Antibody edits against a Bacillota cupin domain protein

The target was a cupin type-2 domain-containing protein from Bacillota.

Target sequence: MVKRKVLSSEGSMMLVKVELAEGFVGEIDQHPEEQLSFIEKGQVEFEVNGNKRVLKQGDTQYIPSSIKHRVKVLEECVILDMFSPIRKDLLQG

Starting antibody Fv, numbered sequentially along each chain: VH: QVQLQESGPGLVKPSQTLSLTCSFSGFSLSTSIVLVGWIRQPSGKGLEWLAYIGYRGSTYYNPSLKSRLTISKDTSKNQVSLKITSVTAADTAVYFCARIVSFGPSYWGQGTLVTVSS VL: DIQMTQSTSSLSASVGDRVTITCRASQRIYRYLAWYQQKPGKAVKLLIYYGSRLSSGVPSRFSGSGSGTDYTLTISSLQQEDFATYFCQQLVGMPATFGQGTKLEIK

Computed backbone of the complex, before any changes:
């Protein structure tokens, strides 16, 4: 299951909660907004600019502006994504 | 090249257990982050998902059939199996195994017909 | 469960027609949707993944679009070999459910 909720969008900062089922393979994503991801629960393979890391609860991943990234879910997870500046495309649904 | 092959009994009598096996080539169940599962199609009907098993072994069952289904994975044989207990004529269908990904190509076997008949 | 609805069970069309087939999800599926083609006695063939991405070897007359809960498969100029049944599948929720199918027939 993919479930996404904007938790906060204030000033230049945005926080989004994403819930992902085991076996989920995300699209290769790319956006000008910087991203910091925090693994609240579960385990993922996070690929940033071709470099793969396995992240678990408590781990973080920085994604620089406009760098390609992708997640593959090893264990049902909750990820908190912080963006700066605000991703306006995520507010329009 | 990714290939999936179903193996099943062809004919099963009512009340017996239907057992199916899916063999994979071109990828490894032990290293691939994918969902593998079973879908069936009764003659002239739509596709009905039955069960999926994840990379770490989490199982997902169709709630309407859950009490009769068991999915399992044998990574050493590169196989996934499905059992359906207490079969009836309503379980007559073509059974497909599939490797399904949310973003990317999904692969299906050719299907195997199972008929439940006295 | 996320229910997928294909409101049209059967559709008649002629070679050369533009055809659209619709699929509606009971909740948002974030474009994680596949379209399949199935001909009688043939294996299921993937046409479109992630709502709009054309699978390898699929003719460019096939396209997918949509967002949120509403998705469409379009065949821009129908060919003889396109007469088949078409299914959608959502890949965002467990179970990964299917629409009931739309049979495309020669008029």
């Amino acid at each position: 299951m993919v479930k996404r909720k904007v938790l906060s969008s204030e000033g230049s900062m945005m926080l989004v909660k994403v819930e992902l089922a085991e076996g989920f393979v995300g699209e290769i994503d790319q956006h000008p907004e910087e991203q910091l991801s925090f693994i609240e629960k579960g385990q993922v393979e996070f690929e940033v600019n071709g470099n793969k890391r396995v992240l678990k609860q408590g781990d973080t991943q920085y994604i620089p502006s406009s760098i390609k990234h992708r997640v593959k879910v090893l264990e049902e997870c909750v990820i908190l994504d912080m963006f700066s500046p605000i991703r306006k495309d995520l507010l329009q649904g | 090249q990714v290939q999936l092959q179903e193996s099943g009994p062809g004919l099963v009598k009512p009340s017996q257990t239907l057992s199916l096996t899916c063999s994979f080539s071109g990828f490894s169940l032990s290293t691939s982050i994918v969902l593998v599962g079973w879908i069936r199609q009764p003659s002239g009907k739509g596709l009905e998902w039955l069960a999926y098993i994840g990379y770490r072994g989490s199982t997902y069952y169709n709630p309407s059939l859950k009490s009769r289904l068991t999915i399992s994975k044998d990574t050493s044989k590169n196989q996934v199996s499905l059992k359906i207990t207490s079969v009836t004529a309503a379980d007559t269908a073509v059974y497909f195994c599939a490797r399904i990904v949310s973003f990317g190509p999904s692969y299906w076997g050719q299907g195997t017909l199972v008929t439940v008949s006295s | 469960d996320i229910q997928m609805t294909q409101s049209t069970s059967s559709l008649s069309a002629s070679v050369g027609d533009r055809v659209t087939i619709t699929c509606r999800a009971s909740q948002r599926i974030y474009r994680y949707l596949a379209w399949y083609q199935q001909k009688p006695g043939k294996a299921v063939k993937l046409l479109i993944y992630y709502g709009s991405r054309l699978s390898s070897g699929v003719p460019s007359r096939f396209s997918g679009s949509g967002s949120g809960t509403d998705y469409t498969l379009t065949i821009s100029s129908l060919q003889q070999e396109d007469f088949a049944t078409y299914f959608c599948q959502q890949l965002v929720g467990m179970p990964a459910t299917f629409g009931q199918g739309t049979k495309l027939e020669i008029k």

All structures and binding outcomes here were computed by a prediction model, and none was measured.

The first variant was heavy F103G, in CDR-H3. The phenylalanine had rested against target G26 and E27 while its backbone hydrogen-bonded to target V25. The calculation favored the edit, and it entered the working design. Glycine kept the backbone bond, and light R53 gained a salt bridge to target E27, so removing the ring may have opened access to that carboxylate.

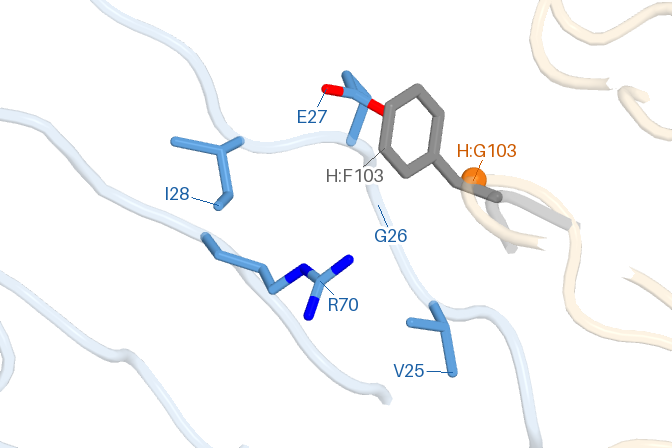
Heavy F103G near target V25, G26 and E27, with the old side chain gray, the new one orange and target residues blue. Here and below, any dashes link polar atoms that lie close in one sampled model; a bond that most other predictions lack is treated as absent in the text.

Next came heavy G54H/R56H, in CDR-H2. The glycine had only grazed target E22, whereas the arginine had hydrogen-bonded to target E22 and Q43, lain against L74 and formed a salt bridge with E75. By the model, this variant was far less likely to bind. It could not be placed with confidence. Losing the arginine's charge and reach is a plausible cause, though the edits were not separated.

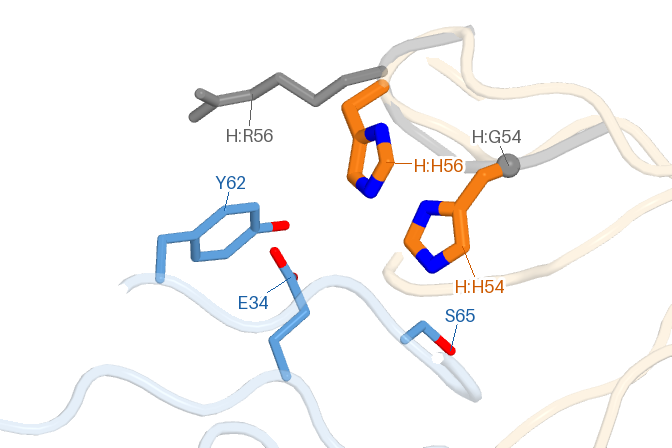
Heavy G54H/R56H with target E34, Y62 and S65, the old binder overlaid on the new pose.

Heavy I33P/V101Q replaced an isoleucine touching target K72 and L74 and a valine touching target V25. The pair was disfavored. Neither new residue held a contact, the antibody shifted, and heavy G103 lost its bond to target V25. The original nonpolar side chains probably helped seat the loops.

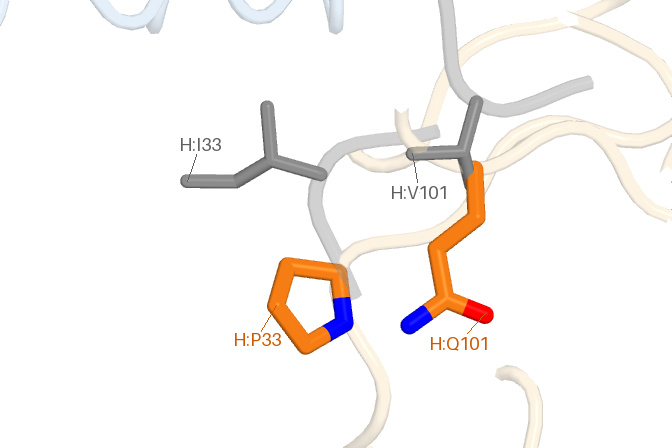
Heavy I33P/V101Q, the old binder overlaid on the new pose, with no target residue close enough to draw.

Heavy S58D was paired with light Y30F. The serine had hydrogen-bonded to target E22, and the tyrosine had touched target V2 and R4, bonding to the latter's backbone. The calculation strongly disfavored the variant and gave no reliable pose. Aspartate may have repelled the glutamate, and the missing tyrosine hydroxyl could also have mattered.

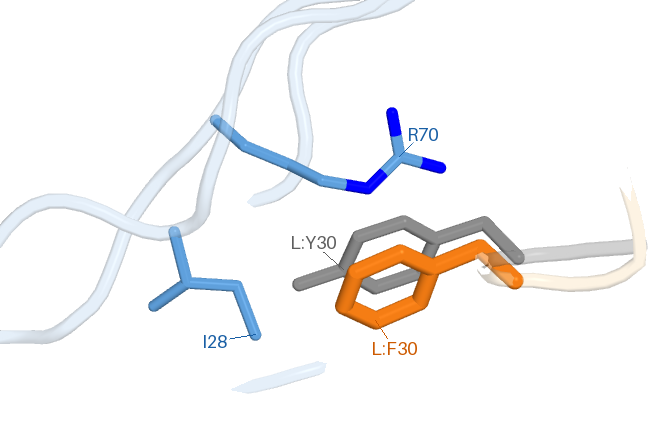
Light Y30F with target I28 and R70, the old binder overlaid on the new pose.

Heavy S58Y with light R28Y changed the same serine, plus an arginine bonded to the backbone of target Q92. Predicted binding became far less likely, with no dependable placement. A ring may be too large for the serine's spot beside target E22, but the light edit could equally be responsible.

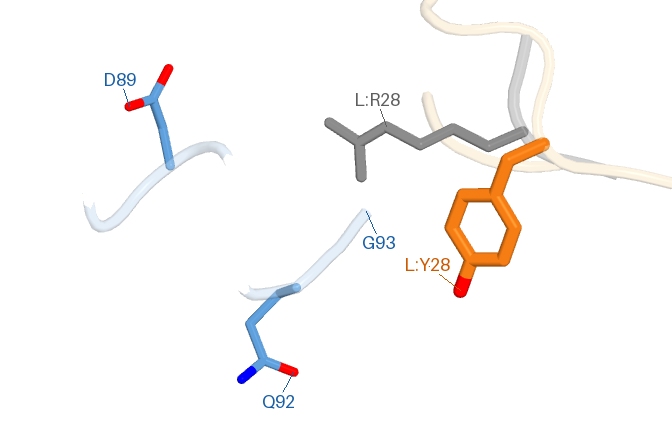
Light R28Y near target D89, Q92 and G93.

Heavy G103L came with light Y32F. The glycine had held the backbone of target V25, while the tyrosine had lain against target F24 and G26 and bonded to the E27 backbone. This variant was heavily disfavored, and its pose was uncertain. Renewed bulk at heavy 103, the lost hydroxyl, or both may have disturbed the fit to this loop.

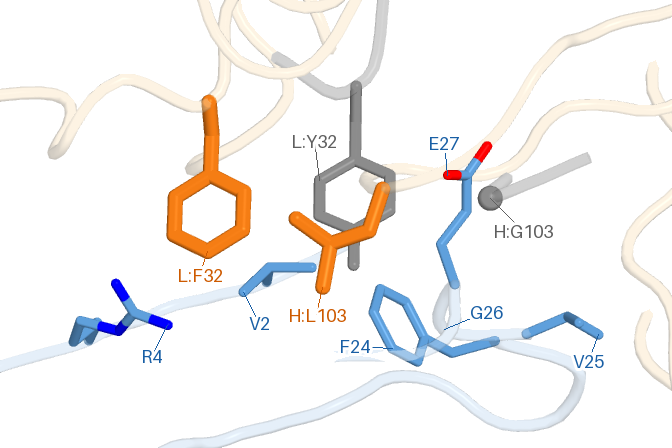
Heavy G103L and light Y32F around target F24, V25, G26 and E27.

Heavy G54F with light Y30R altered the glycine near target E22 and the tyrosine on target V2 and R4. The model found it about as likely to bind, so the working design stayed. Phenylalanine reached target E22, G23 and L74, but arginine put a positive charge beside target R4, and backbone bonds to target E22 and V2 were lost. Gains and losses may have cancelled.

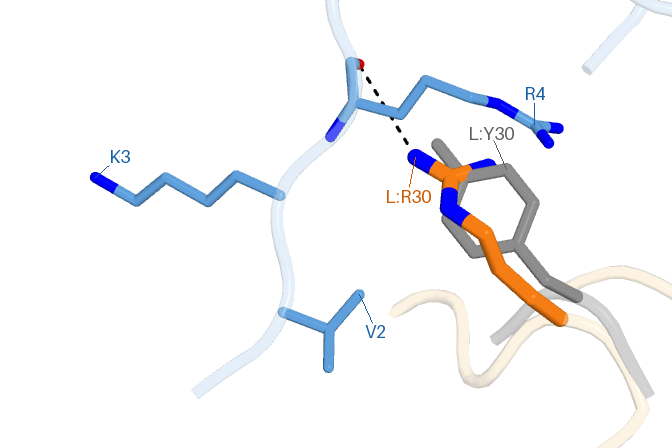
Light Y30R beside target V2, K3 and R4.

Heavy Y55F/P105R was combined with light M94F. The tyrosine had leaned on target L74, the proline had no lasting contact, and the methionine had brushed target M1 and A21. The calculation favored this set, and all three were kept. Heavy F55 stayed on target L74 and added a backbone bond to E22, while heavy R105 found no steady partner. Light F94 settled against target M1 and A21, and heavy L35 and Y52 also reached that methionine. Better burial of it may explain the gain, although no edit was isolated.

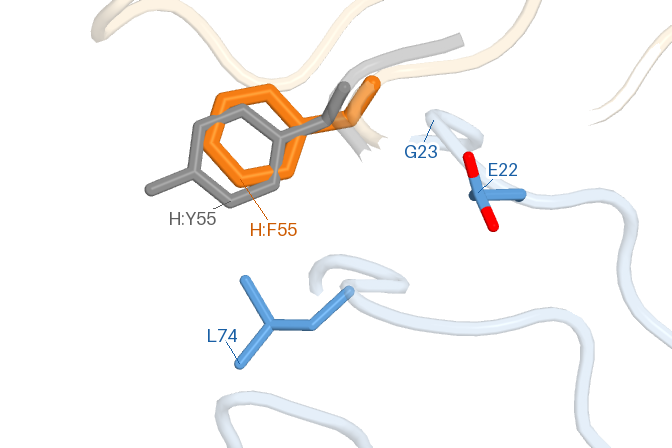
Heavy Y55F beside target E22, G23 and L74.

Heavy I33L/G54K followed, with light Y30T. The isoleucine had spanned target G23, V25, K72 and L74, the glycine had skimmed target E22, and the tyrosine had touched target R4 and G93. By the model, binding was much less likely. No trustworthy pose emerged to explain why, though two well-engaged side chains had changed shape at once.

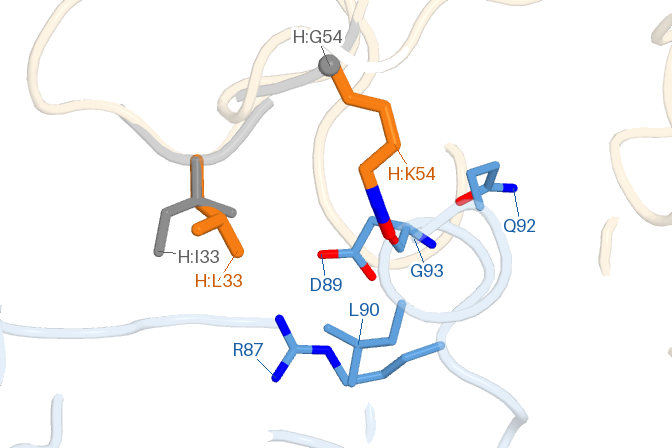
Heavy I33L/G54K with target R87, D89, L90 and Q92, the old binder overlaid on the new pose.

Light V92G/A96L edited CDR-L3, where the valine's backbone had bonded to target M1 and V2 and the alanine had hardly reached M1. This pair was favored and joined the working design. Glycine kept only the bond to target V2, and leucine remained marginal. The contacts did not explain the improvement.

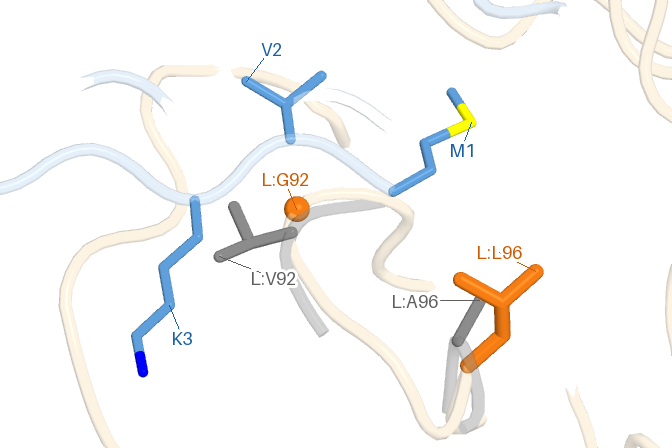
Light V92G/A96L near target M1, V2 and K3.

Heavy S102R/G103R replaced two residues hydrogen-bonded to target E27, the serine also touching target V25. The calculation disfavored it sharply and could not settle on a pose. Although arginine complements glutamate in charge, two long side chains probably crowded this close approach.

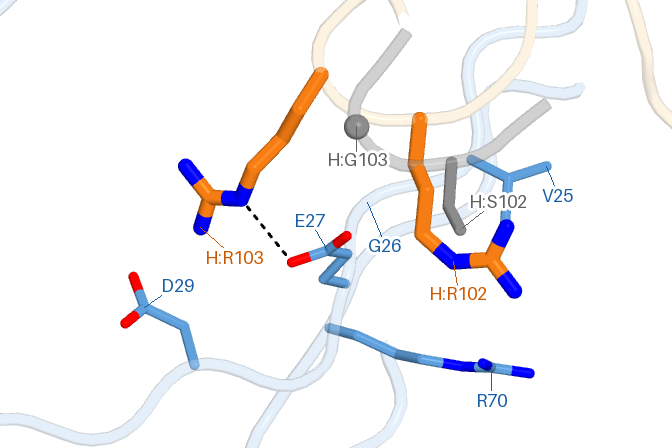
Heavy S102R/G103R near target V25, E27, D29 and R70.

Heavy L35I/F55P was tried with light R53S. The leucine had touched target M1, E22 and G23, the phenylalanine had covered target L74, and the arginine had formed a salt bridge with target E27. The variant was less likely to bind, by the model. Isoleucine kept most of its contacts, but proline left target L74 for E22 and G23, and serine held nothing. The lost ring and salt bridge seem the likeliest costs.

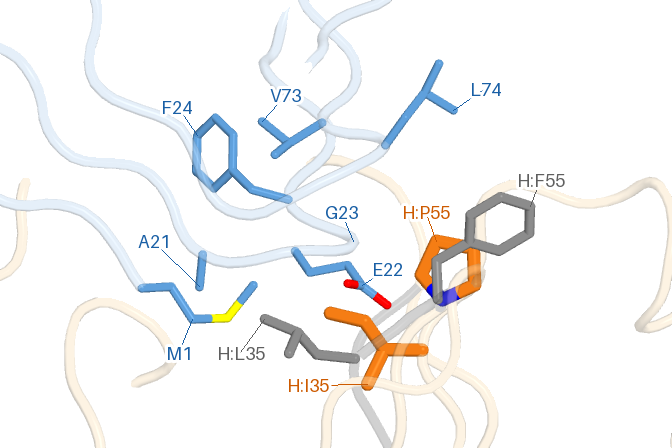
Heavy L35I/F55P with target M1, E22, G23 and L74.

In heavy V34N/Y60L, the valine had only skirted target E22 and G23, whereas the tyrosine had lain against target A21 and E76, hydrogen-bonding to E76 and the E22 backbone. The calculation disfavored the change. Both new residues made scant contact, and light F94 came away from target M1 and A21. Leucine presumably lacked the reach and hydroxyl needed here.

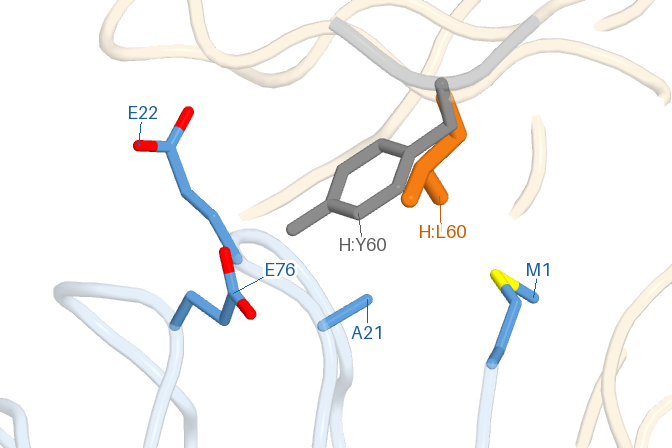
Heavy Y60L near target M1, A21, E22 and E76.

Heavy F55K/G104F changed the ring on target L74 and a glycine just within reach of target M1. Modelled binding was far less likely. The new phenylalanine met target F24, and lysine kept the backbone bond to target E22, but both heavy K55 and I33 lost target L74. This again suggests that the leucine is best covered by a ring.

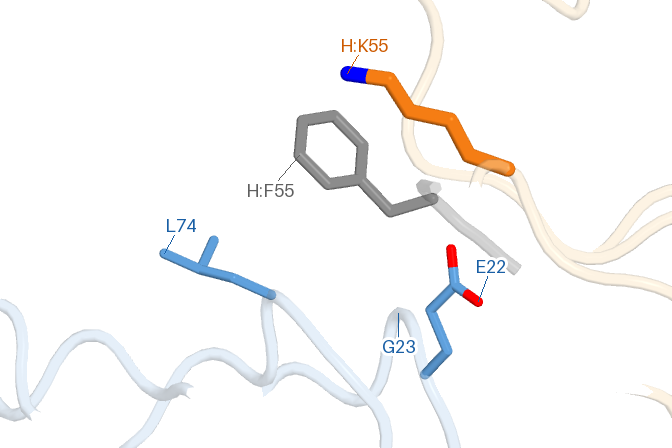
Heavy F55K beside target E22, G23 and L74.

Heavy I100S with light P95G replaced an isoleucine touching target M1 and a proline with no stable contact. The calculation strongly favored the pair, and both were carried forward. Neither new residue touched much, but heavy R105 gained a salt bridge to target E27, heavy G103 regained its bond to target V25, and heavy L35 reached target F24. Less bulk and a freer backbone may have let neighboring residues settle.

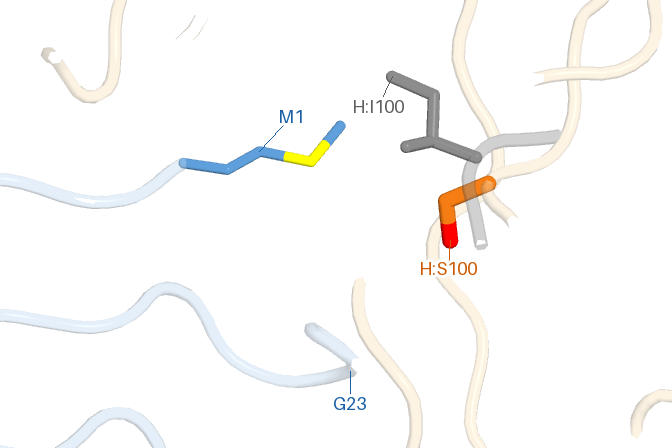
Heavy I100S near target M1 and G23.

Heavy Y60E with light L96D replaced the tyrosine bonded to target E22 and E76 and a leucine by then resting on target M1. The model made this variant far less likely to bind. Aspartate bonded to the backbone of target M1, but glutamate sat close to target E76, and light F94 lost both of those target residues. Charge repulsion probably contributed.

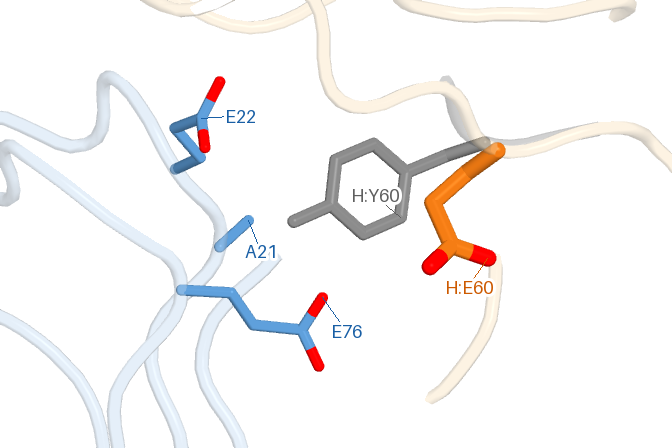
Heavy Y60E beside target A21, E22 and E76.

The best design carried heavy Y55F/I100S/F103G/P105R and light V92G/M94F/P95G/A96L. By the model, it was far more likely to bind than the start, and its interface was confidently predicted.

Final sequence: VH: QVQLQESGPGLVKPSQTLSLTCSFSGFSLSTSIVLVGWIRQPSGKGLEWLAYIGFRGSTYYNPSLKSRLTISKDTSKNQVSLKITSVTAADTAVYFCARSVSGGRSYWGQGTLVTVSS VL: DIQMTQSTSSLSASVGDRVTITCRASQRIYRYLAWYQQKPGKAVKLLIYYGSRLSSGVPSRFSGSGSGTDYTLTISSLQQEDFATYFCQQLGGFGLTFGQGTKLEIK

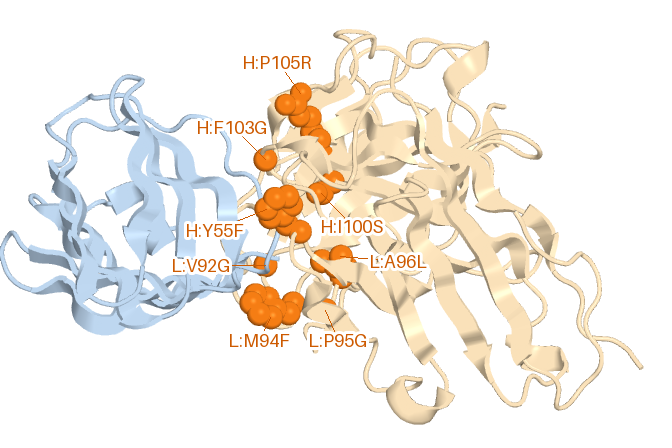
The final complex, with the target pale blue, the binder pale orange and side chains that differ from the start as orange spheres.

For this target, the predictions favor nonpolar cover for two patches: heavy I33 and an aromatic heavy 55 on target L74, and heavy L35 with light F94 and L96 around target M1. The glutamates are best met by hydrogen-bond donors and positive charges, with heavy S58 at target E22, heavy Y60 at target E76, heavy R56 at target E75, and light R53 and heavy R105 at target E27. Light Y30 and Y32 hold target R4. Glycine is preferred at heavy 103, and small residues at heavy 100 and light 92 and 95 belonged to favored variants.

The predictions argue against acidic side chains beside target E22 or E76, bulk at heavy 102 and 103, and removing the rings at heavy 55 and 60. Only heavy F103G was tested alone, so the other preferences are inferences from combined edits and modelled contacts.